# Nanobody substitutions against a bacterial four helix bundle protein

The target is a bacterial four helix bundle protein: MEYQDIDERTFKFSVRVIKMVLCLPNNVASWKIGGQVISSSTSINSNIVHARAGISKKDFVNHMRIALKEGKETKRWLEMIVAANLMNFKRLELLIKESNEIICILVTIIKKSIKSKY

The starting binder is a nanobody, numbered sequentially along its chain: QVQLQESGGGLVQAGGSLRLSCAASGTIFSIFPMGWYRQAPGKERELVAGIILEGFTKYADSVKGRFTISRDNAKNTVYLQMNSLKPEDTAVYYCAVFVRLSETSSTAELYWGQGTQVTVSS

In silico complex, binder last:
């Protein structure tokens, strides 16, 4: 998978998370959880951008590992929104699926980068 | 350390307007989402308006069409323009913002302002 594809995909994912948060109930708990998932989802794309800007394999892998961590955190917040009944699973199903796909892509990129002999 | 400064509250006649401001200072990478809550005596704090980014806003039904939330990223400031004010809008208004201290961190901290009184007379 090319880096440009994951850059665009994670950016679009973040926009979808933002739109979802606007649909949460008007209570403090929803807004607090919404703020966390916006922060984690936007950090996925930010770390990929920083990984691309890095000049060493070590810098690239380090930023991609952070992006992976943020992907897993984002999935956890999305699942917590469903578990807390702040939004039903049907409305979040595709977004959760996309978070899983992004996680899998990041794992693959990291594995290929580690196997590369410099 | 992040500090919030709210301003723009006061006494106004029904039908009048006020503009609330909430400025964030300190070491800040980004501020979003941002919101205004209000609390009338004896009632729970309720969301009035929220903004994540320009074009991504939400409003309580009771204020739609009368209130506008906006932000100035260069000043780290969020505004609430309140038009056609009614006595029912009388409350303490609180700014609530999520602050990120690093571009690469998911950690966001929720900060509340001290509140500014808005009183709308008949």

Every structure and binding outcome here is a computer prediction, not a measurement.

1. Changing the binder's proline 33 to tryptophan in CDR1 and serine 106 to histidine in CDR3 is predicted to be strongly deleterious. In the starting design, Pro33 rests against the target's Trp31 and Gly35, while Ser106 hydrogen bonds to target Ser39 and Glu70. The mutant cannot be placed reliably on the target. Either larger side chain might crowd its site, but their effects cannot be separated. The starting sequence remains the working design.

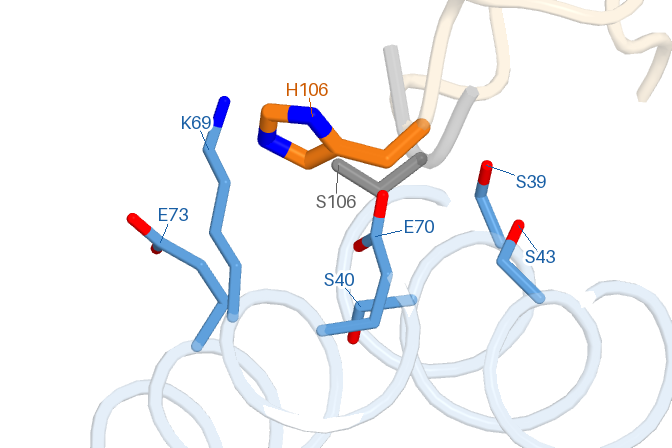
Serine 106 to histidine near target Ser39, Ser40 and Glu70, with the old side chain gray, the new one orange and target residues blue. Throughout, dashed lines are the polar contacts of just the one model drawn; the discussion ignores those that don't recur across predictions.

2. Together, proline 33 to tyrosine, threonine 57 to valine in CDR2 and serine 106 to threonine are predicted to be neutral. Tyr33 keeps target Trp31 but loses Gly35, as the neighboring Phe32 picks up target Gly35 and Ser39. Position 57 only grazes target Leu22 with either residue. Thr106 trades serine's hydrogen bonds for contact with target Lys69. Gains and losses may cancel, and nothing is carried forward.

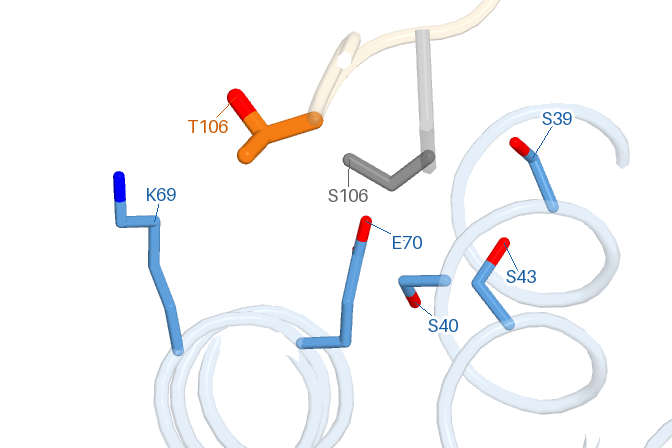
Serine 106 to threonine, with target Ser39, Lys69 and Glu70.

3. Isoleucine 52 to valine and tyrosine 59 to phenylalanine, both in CDR2, are predicted to stabilize the complex. Ile52 sits against the target's hydrophobic Ile18, Leu22 and Ile38, and the shorter valine keeps the isoleucines while leaving Leu22. Phe59 brushes target Asn26, where tyrosine has no lasting contact. These small shifts do not explain the gain or show which substitution supplies it. Both enter the working design.

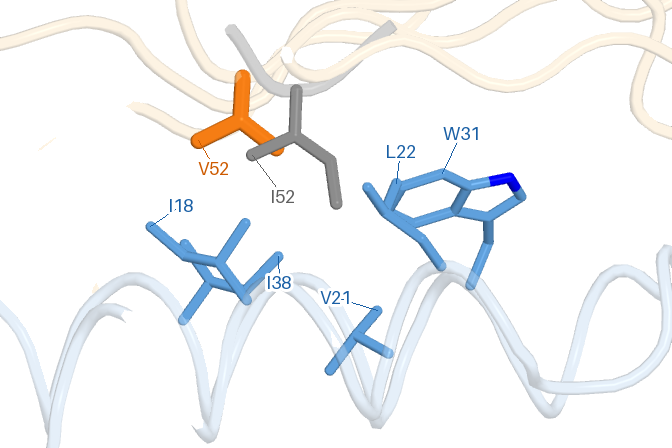
Isoleucine 52 to valine beside target Ile18, Leu22 and Ile38.

4. Phenylalanine 98 to asparagine, in CDR3, is predicted to destabilize the complex severely. The phenyl ring lies against target Trp31, Lys32, Gly35 and Gln36, and without it no dependable binding arrangement emerges. Glycine leaves a flat, open patch on a helix, which a ring can cover and a short polar amide probably cannot. Phe98 stays.

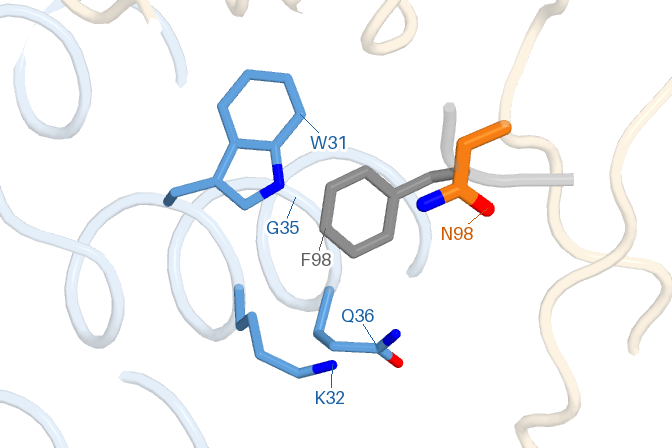
Phenylalanine 98 to asparagine, with target Trp31, Lys32, Gly35 and Gln36.

5. With phenylalanine 98 to serine, the prediction is strongly deleterious. Again the model cannot settle on a position for the binder. Serine offers little surface to replace the ring against target Trp31 and Gly35, which supports the idea that this site needs nonpolar bulk. The working design is unchanged.

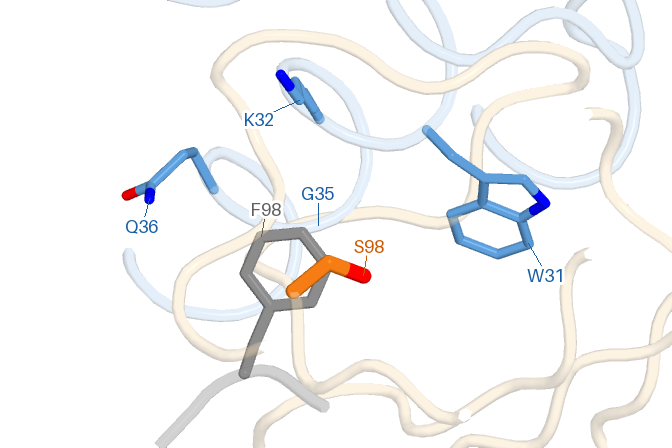
Phenylalanine 98 to serine, laid onto the working design's pose by target Trp31, Lys32, Gly35 and Gln36.

6. Valine 52 to isoleucine, phenylalanine 98 to glutamine and leucine 110 to histidine in CDR3 are jointly predicted to be highly destabilizing. No trustworthy complex appears in which to follow the contacts of Val52 with target Ile18 and Ile38, or of Leu110 with target Lys32. Isoleucine is tolerated in the starting design, so losing the Phe98 ring is the likeliest cause, though His110 may contribute. All three are dropped.

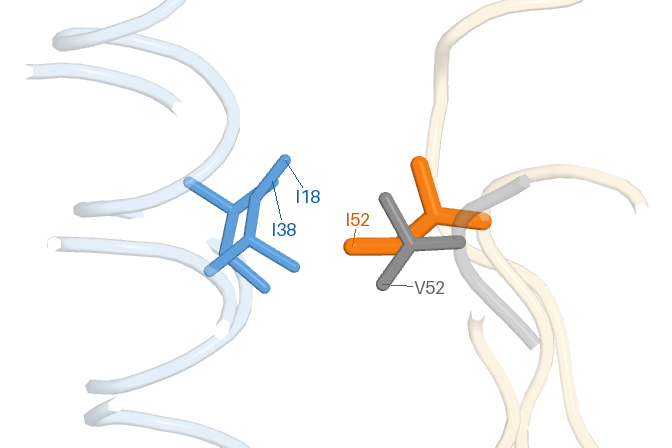
Valine 52 to isoleucine, overlaid on the working design's pose next to target Ile18 and Ile38.

7. Proline 33 to methionine is predicted to be strongly beneficial. Met33 keeps proline's contacts with target Trp31 and Gly35 and gives up Ile38. The binder's Phe32 shifts from target Thr42 to Gly35 and Ser39, and its Arg100 loses a hydrogen bond to target Ser39. The contacts alone do not account for so large a gain. One possibility is that a flexible, unbranched, nonpolar chain fits against Trp31 better than a rigid ring does. Met33 joins the working design.

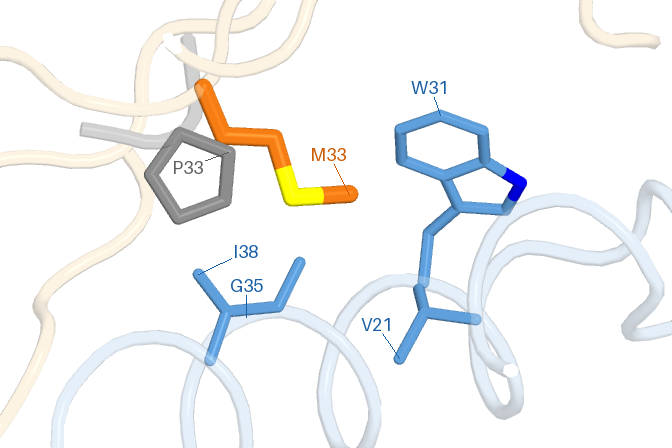
Proline 33 to methionine among target Trp31, Gly35 and Ile38.

8. Glycine 55 to aspartate in CDR2, with leucine 101 to glutamate and leucine 110 to aspartate in CDR3, is predicted to be beneficial. Positions 55 and 101 have no persistent target contact before or after. Leu110 simply leans on target Lys32, whereas Asp110 forms a salt bridge with it and also touches and hydrogen bonds to target Trp31. Elsewhere, the binder's Arg100 and Glu103 gain hydrogen bonds to target Thr42 and Ser46. Pairing an acid with the lysine is a plausible source of the gain, but it is not tested alone. All three are kept.

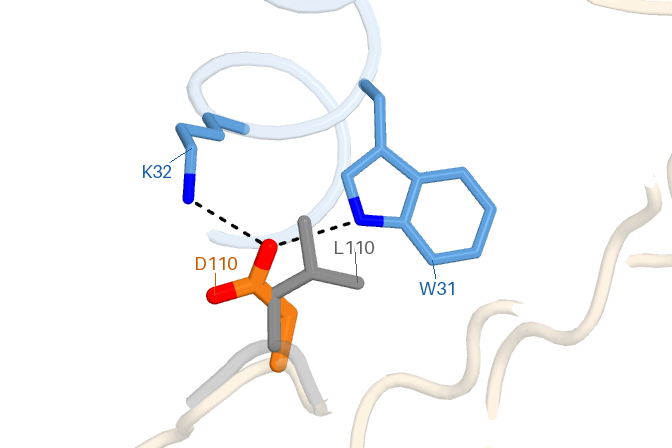
Leucine 110 to aspartate beside target Trp31 and Lys32.

9. Phenylalanine 98 to valine is predicted to be severely deleterious. Valine retains target Gly35 but no longer reaches Trp31 or Lys32. Further along CDR3, hydrogen bonds to target Thr42, Ser46 and Asn47 disappear. Nonpolar character is apparently not enough, and the ring's breadth may also help seat the whole loop. The working design keeps Phe98.

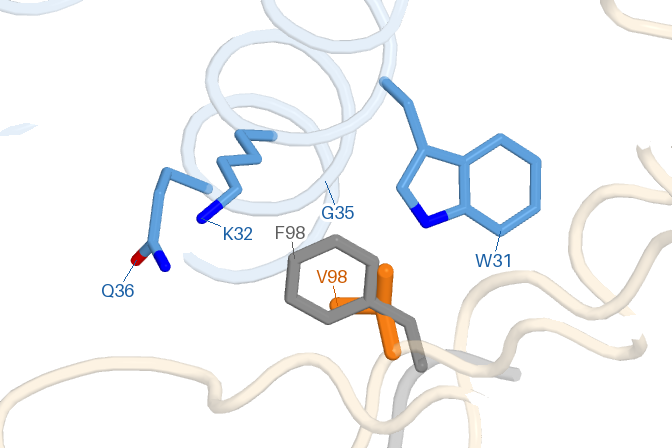
Phenylalanine 98 to valine, with target Trp31, Lys32, Gly35 and Gln36.

10. The pairing of serine 30 to arginine in CDR1 with phenylalanine 56 to methionine in CDR2 is predicted to destabilize the complex. Binder position 30 stays clear of the target with either residue. Phe56 spans target Val15, Ile18, Lys19 and Leu22, but Met56 holds only Ile18. Poorer coverage of this largely nonpolar helix face is the probable cause, although an indirect effect of Arg30 is possible. Neither is kept.

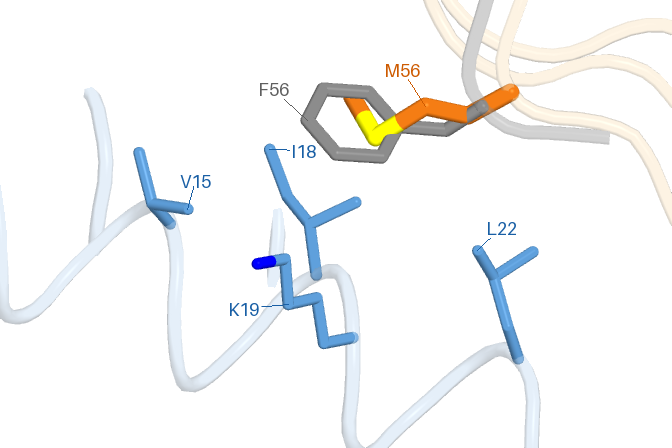
Phenylalanine 56 to methionine against target Val15, Ile18, Lys19 and Leu22.

11. Serine 106 to glycine is predicted to be neutral. Serine's side-chain hydrogen bonds to target Glu70 and Glu73 vanish, as does its packing against Ser39 and Ser40, but the backbone bonds to Ser39 and Glu70 survive. The backbone may therefore matter more here than the hydroxyl, whose partners can bond to water instead. With no gain, Ser106 stays.

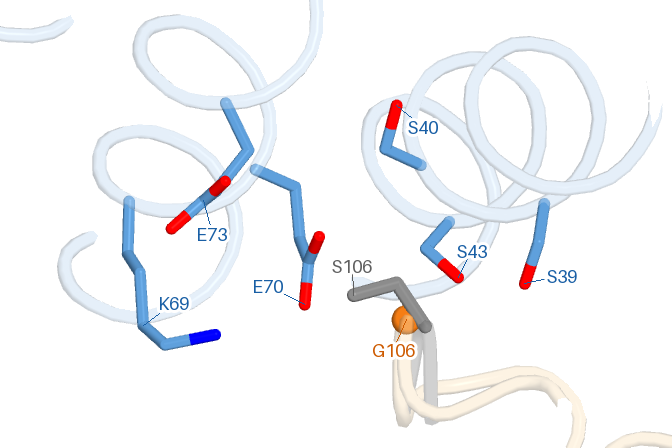
Serine 106 to glycine near target Ser39, Ser40, Glu70 and Glu73.

12. For valine 97 to tyrosine, in CDR3, the prediction is essentially no change. Both residues only skim target Trp31, so the added ring finds no new surface to cover. The binder's Arg100, Glu103 and Thr104 pick up contacts with target Ser39, Ser43 and Ser46, respectively, without a net benefit. Val97 is retained.

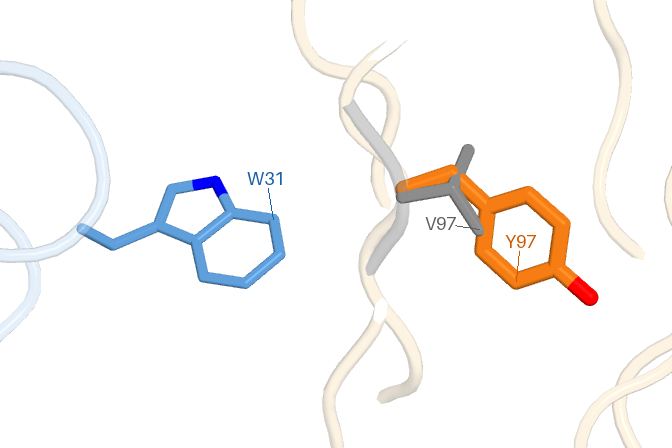
Valine 97 to tyrosine near target Trp31.

13. Phenylalanine 56 to asparagine, lysine 58 to tyrosine in CDR2 and serine 105 to glycine in CDR3 are predicted to destabilize the complex greatly. Asn56 keeps target Ile18 and hydrogen bonds to Lys19, but abandons Val15 and Leu22. Lys58 hydrogen bonds to the backbone of target Leu22 and Leu24 and to Asn26, where a helix gives way to a loop. Such exposed carbonyls suit a positive amine, and Tyr58 makes none of these bonds. Gly105 adds a backbone bond to target Ser43, which serine hardly reaches. The CDR2 losses probably dominate, in unknown shares, and the mutant is set aside.

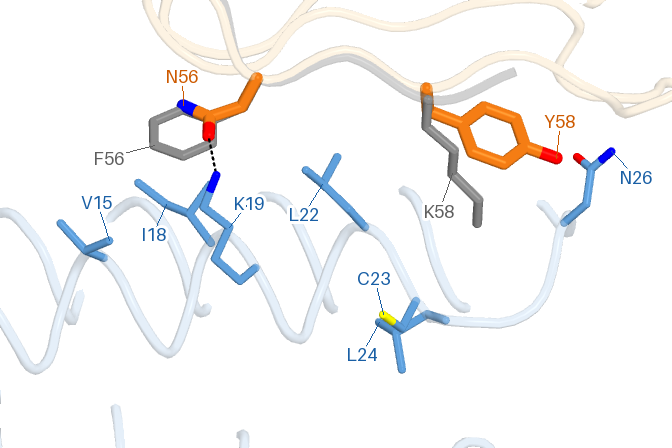
Phenylalanine 56 to asparagine and lysine 58 to tyrosine, with target Ile18, Lys19, Leu22, Leu24 and Asn26.

14. Arginine 100 to serine, in CDR3, is predicted to be deleterious. Arginine hydrogen bonds to target Thr42 and Ser43, while serine makes no stable contact. The binder's Phe32 also loses target Gly35, and its Phe98 loses Trp31. A long hydrogen bond donor seems necessary to reach these hydroxyls, and it may steady nearby contacts. Arg100 remains.

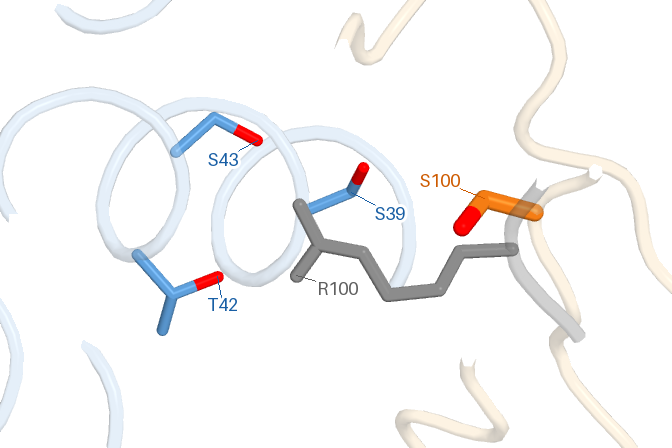
Arginine 100 to serine, with target Ser39, Thr42 and Ser43.

15. Combining methionine 33 to arginine, arginine 100 to histidine and aspartate 110 to tryptophan is predicted to be strongly deleterious. The binder has no credible placement, so only the old contacts guide us. Arg33 would bring charge to the nonpolar site at target Trp31, His100 may fall short of target Thr42 and Ser43, and Trp110 cannot form a salt bridge with target Lys32. Any of these could matter, and none is adopted.

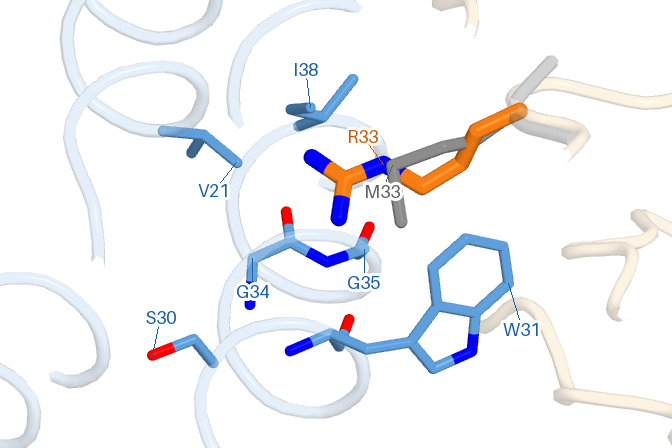
Methionine 33 to arginine, laid onto the working design's pose beside target Trp31, Gly35 and Ile38.

16. A large destabilization is predicted for phenylalanine 32 to isoleucine, in CDR1, with serine 106 to alanine. Ile32 keeps target Ile38 and Ser39 but loses Gly35. Ala106 is left just grazing target Glu70, without even the backbone bonds that glycine preserves, and CDR3 also loses bonds to target Thr42, Ser46 and Asn47. Since removing the serine side chain is neutral in mutant 11, the lost ring is suspect, but alanine could itself shift the loop. Both are discarded.

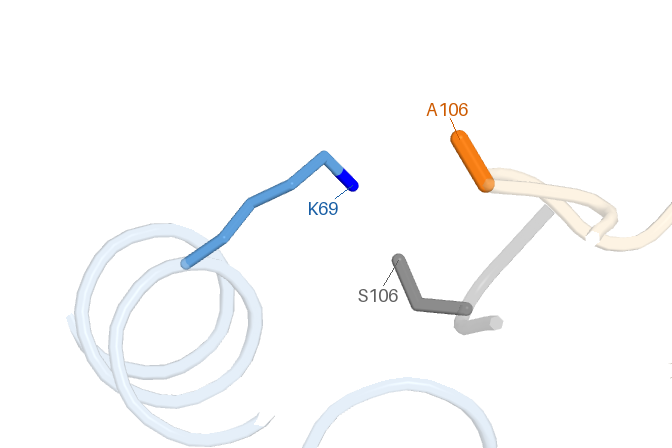
Serine 106 to alanine near target Lys69, with the old binder laid onto the new pose.

17. Phenylalanine 56 to isoleucine, arginine 100 to tryptophan and threonine 104 to lysine in CDR3 are together predicted to be deleterious. Ile56 retains only target Leu22. Trp100 touches and hydrogen bonds to target Ser39 in place of arginine's bonds to Thr42 and Ser43. Lys104 loses threonine's backbone bond to target Asn47 and its packing against Asn47 and His50. Each substitution gives something up, so none can be singled out, and the working design stands.

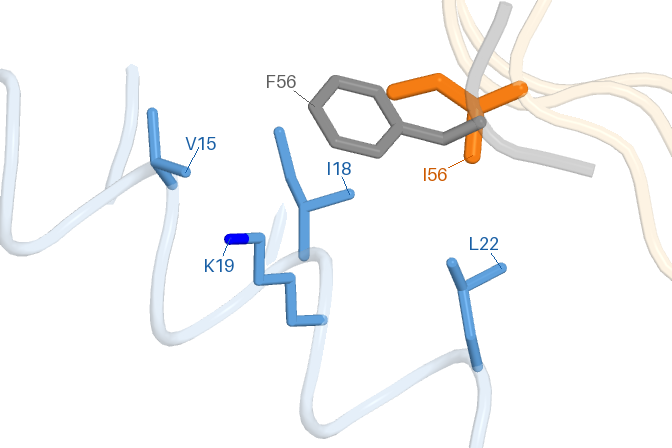
Phenylalanine 56 to isoleucine against target Val15, Ile18, Lys19 and Leu22.

The best design is mutant 8, which carries Met33, Val52, Asp55, Phe59, Glu101 and Asp110. Its interface is modelled with confidence, and it is predicted to bind far better than the starting nanobody.

Its sequence is: QVQLQESGGGLVQAGGSLRLSCAASGTIFSIFMMGWYRQAPGKERELVAGIVLEDFTKFADSVKGRFTISRDNAKNTVYLQMNSLKPEDTAVYYCAVFVRESETSSTAEDYWGQGTQVTVSS

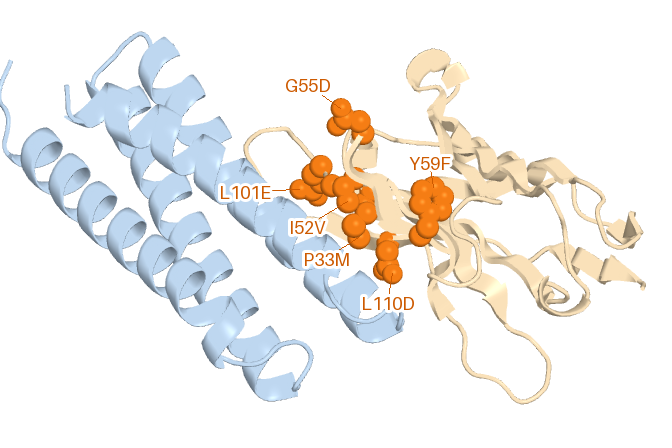
The whole final complex, with the target pale blue, the binder pale orange and side chains that differ from the start as orange spheres.

The predictions favor a binder that covers the target's Trp31 and Gly35 with nonpolar side chains. Phenylalanine at binder position 98 is the clearest requirement, and methionine at 33 is the one substitution shown to help on its own. With less certainty, because they are tested only in combinations, the predictions favor phenylalanine at 32, valine at 52 against target Ile18 and Ile38, and phenylalanine at 56 across target Val15, Ile18, Lys19 and Leu22.

Around this core, they favor polar groups matched to their partners: lysine at 58 for the target backbone at Leu22 and Leu24, arginine at 100 for target Thr42 and Ser43, and aspartate at 110 for target Lys32. Position 106 accepts serine or glycine, both of which keep its backbone bonds, while added bulk at 97 brings nothing. The predictions argue against smaller or polar residues at 98, giving up the ring at 56, and shortening the donor at 100.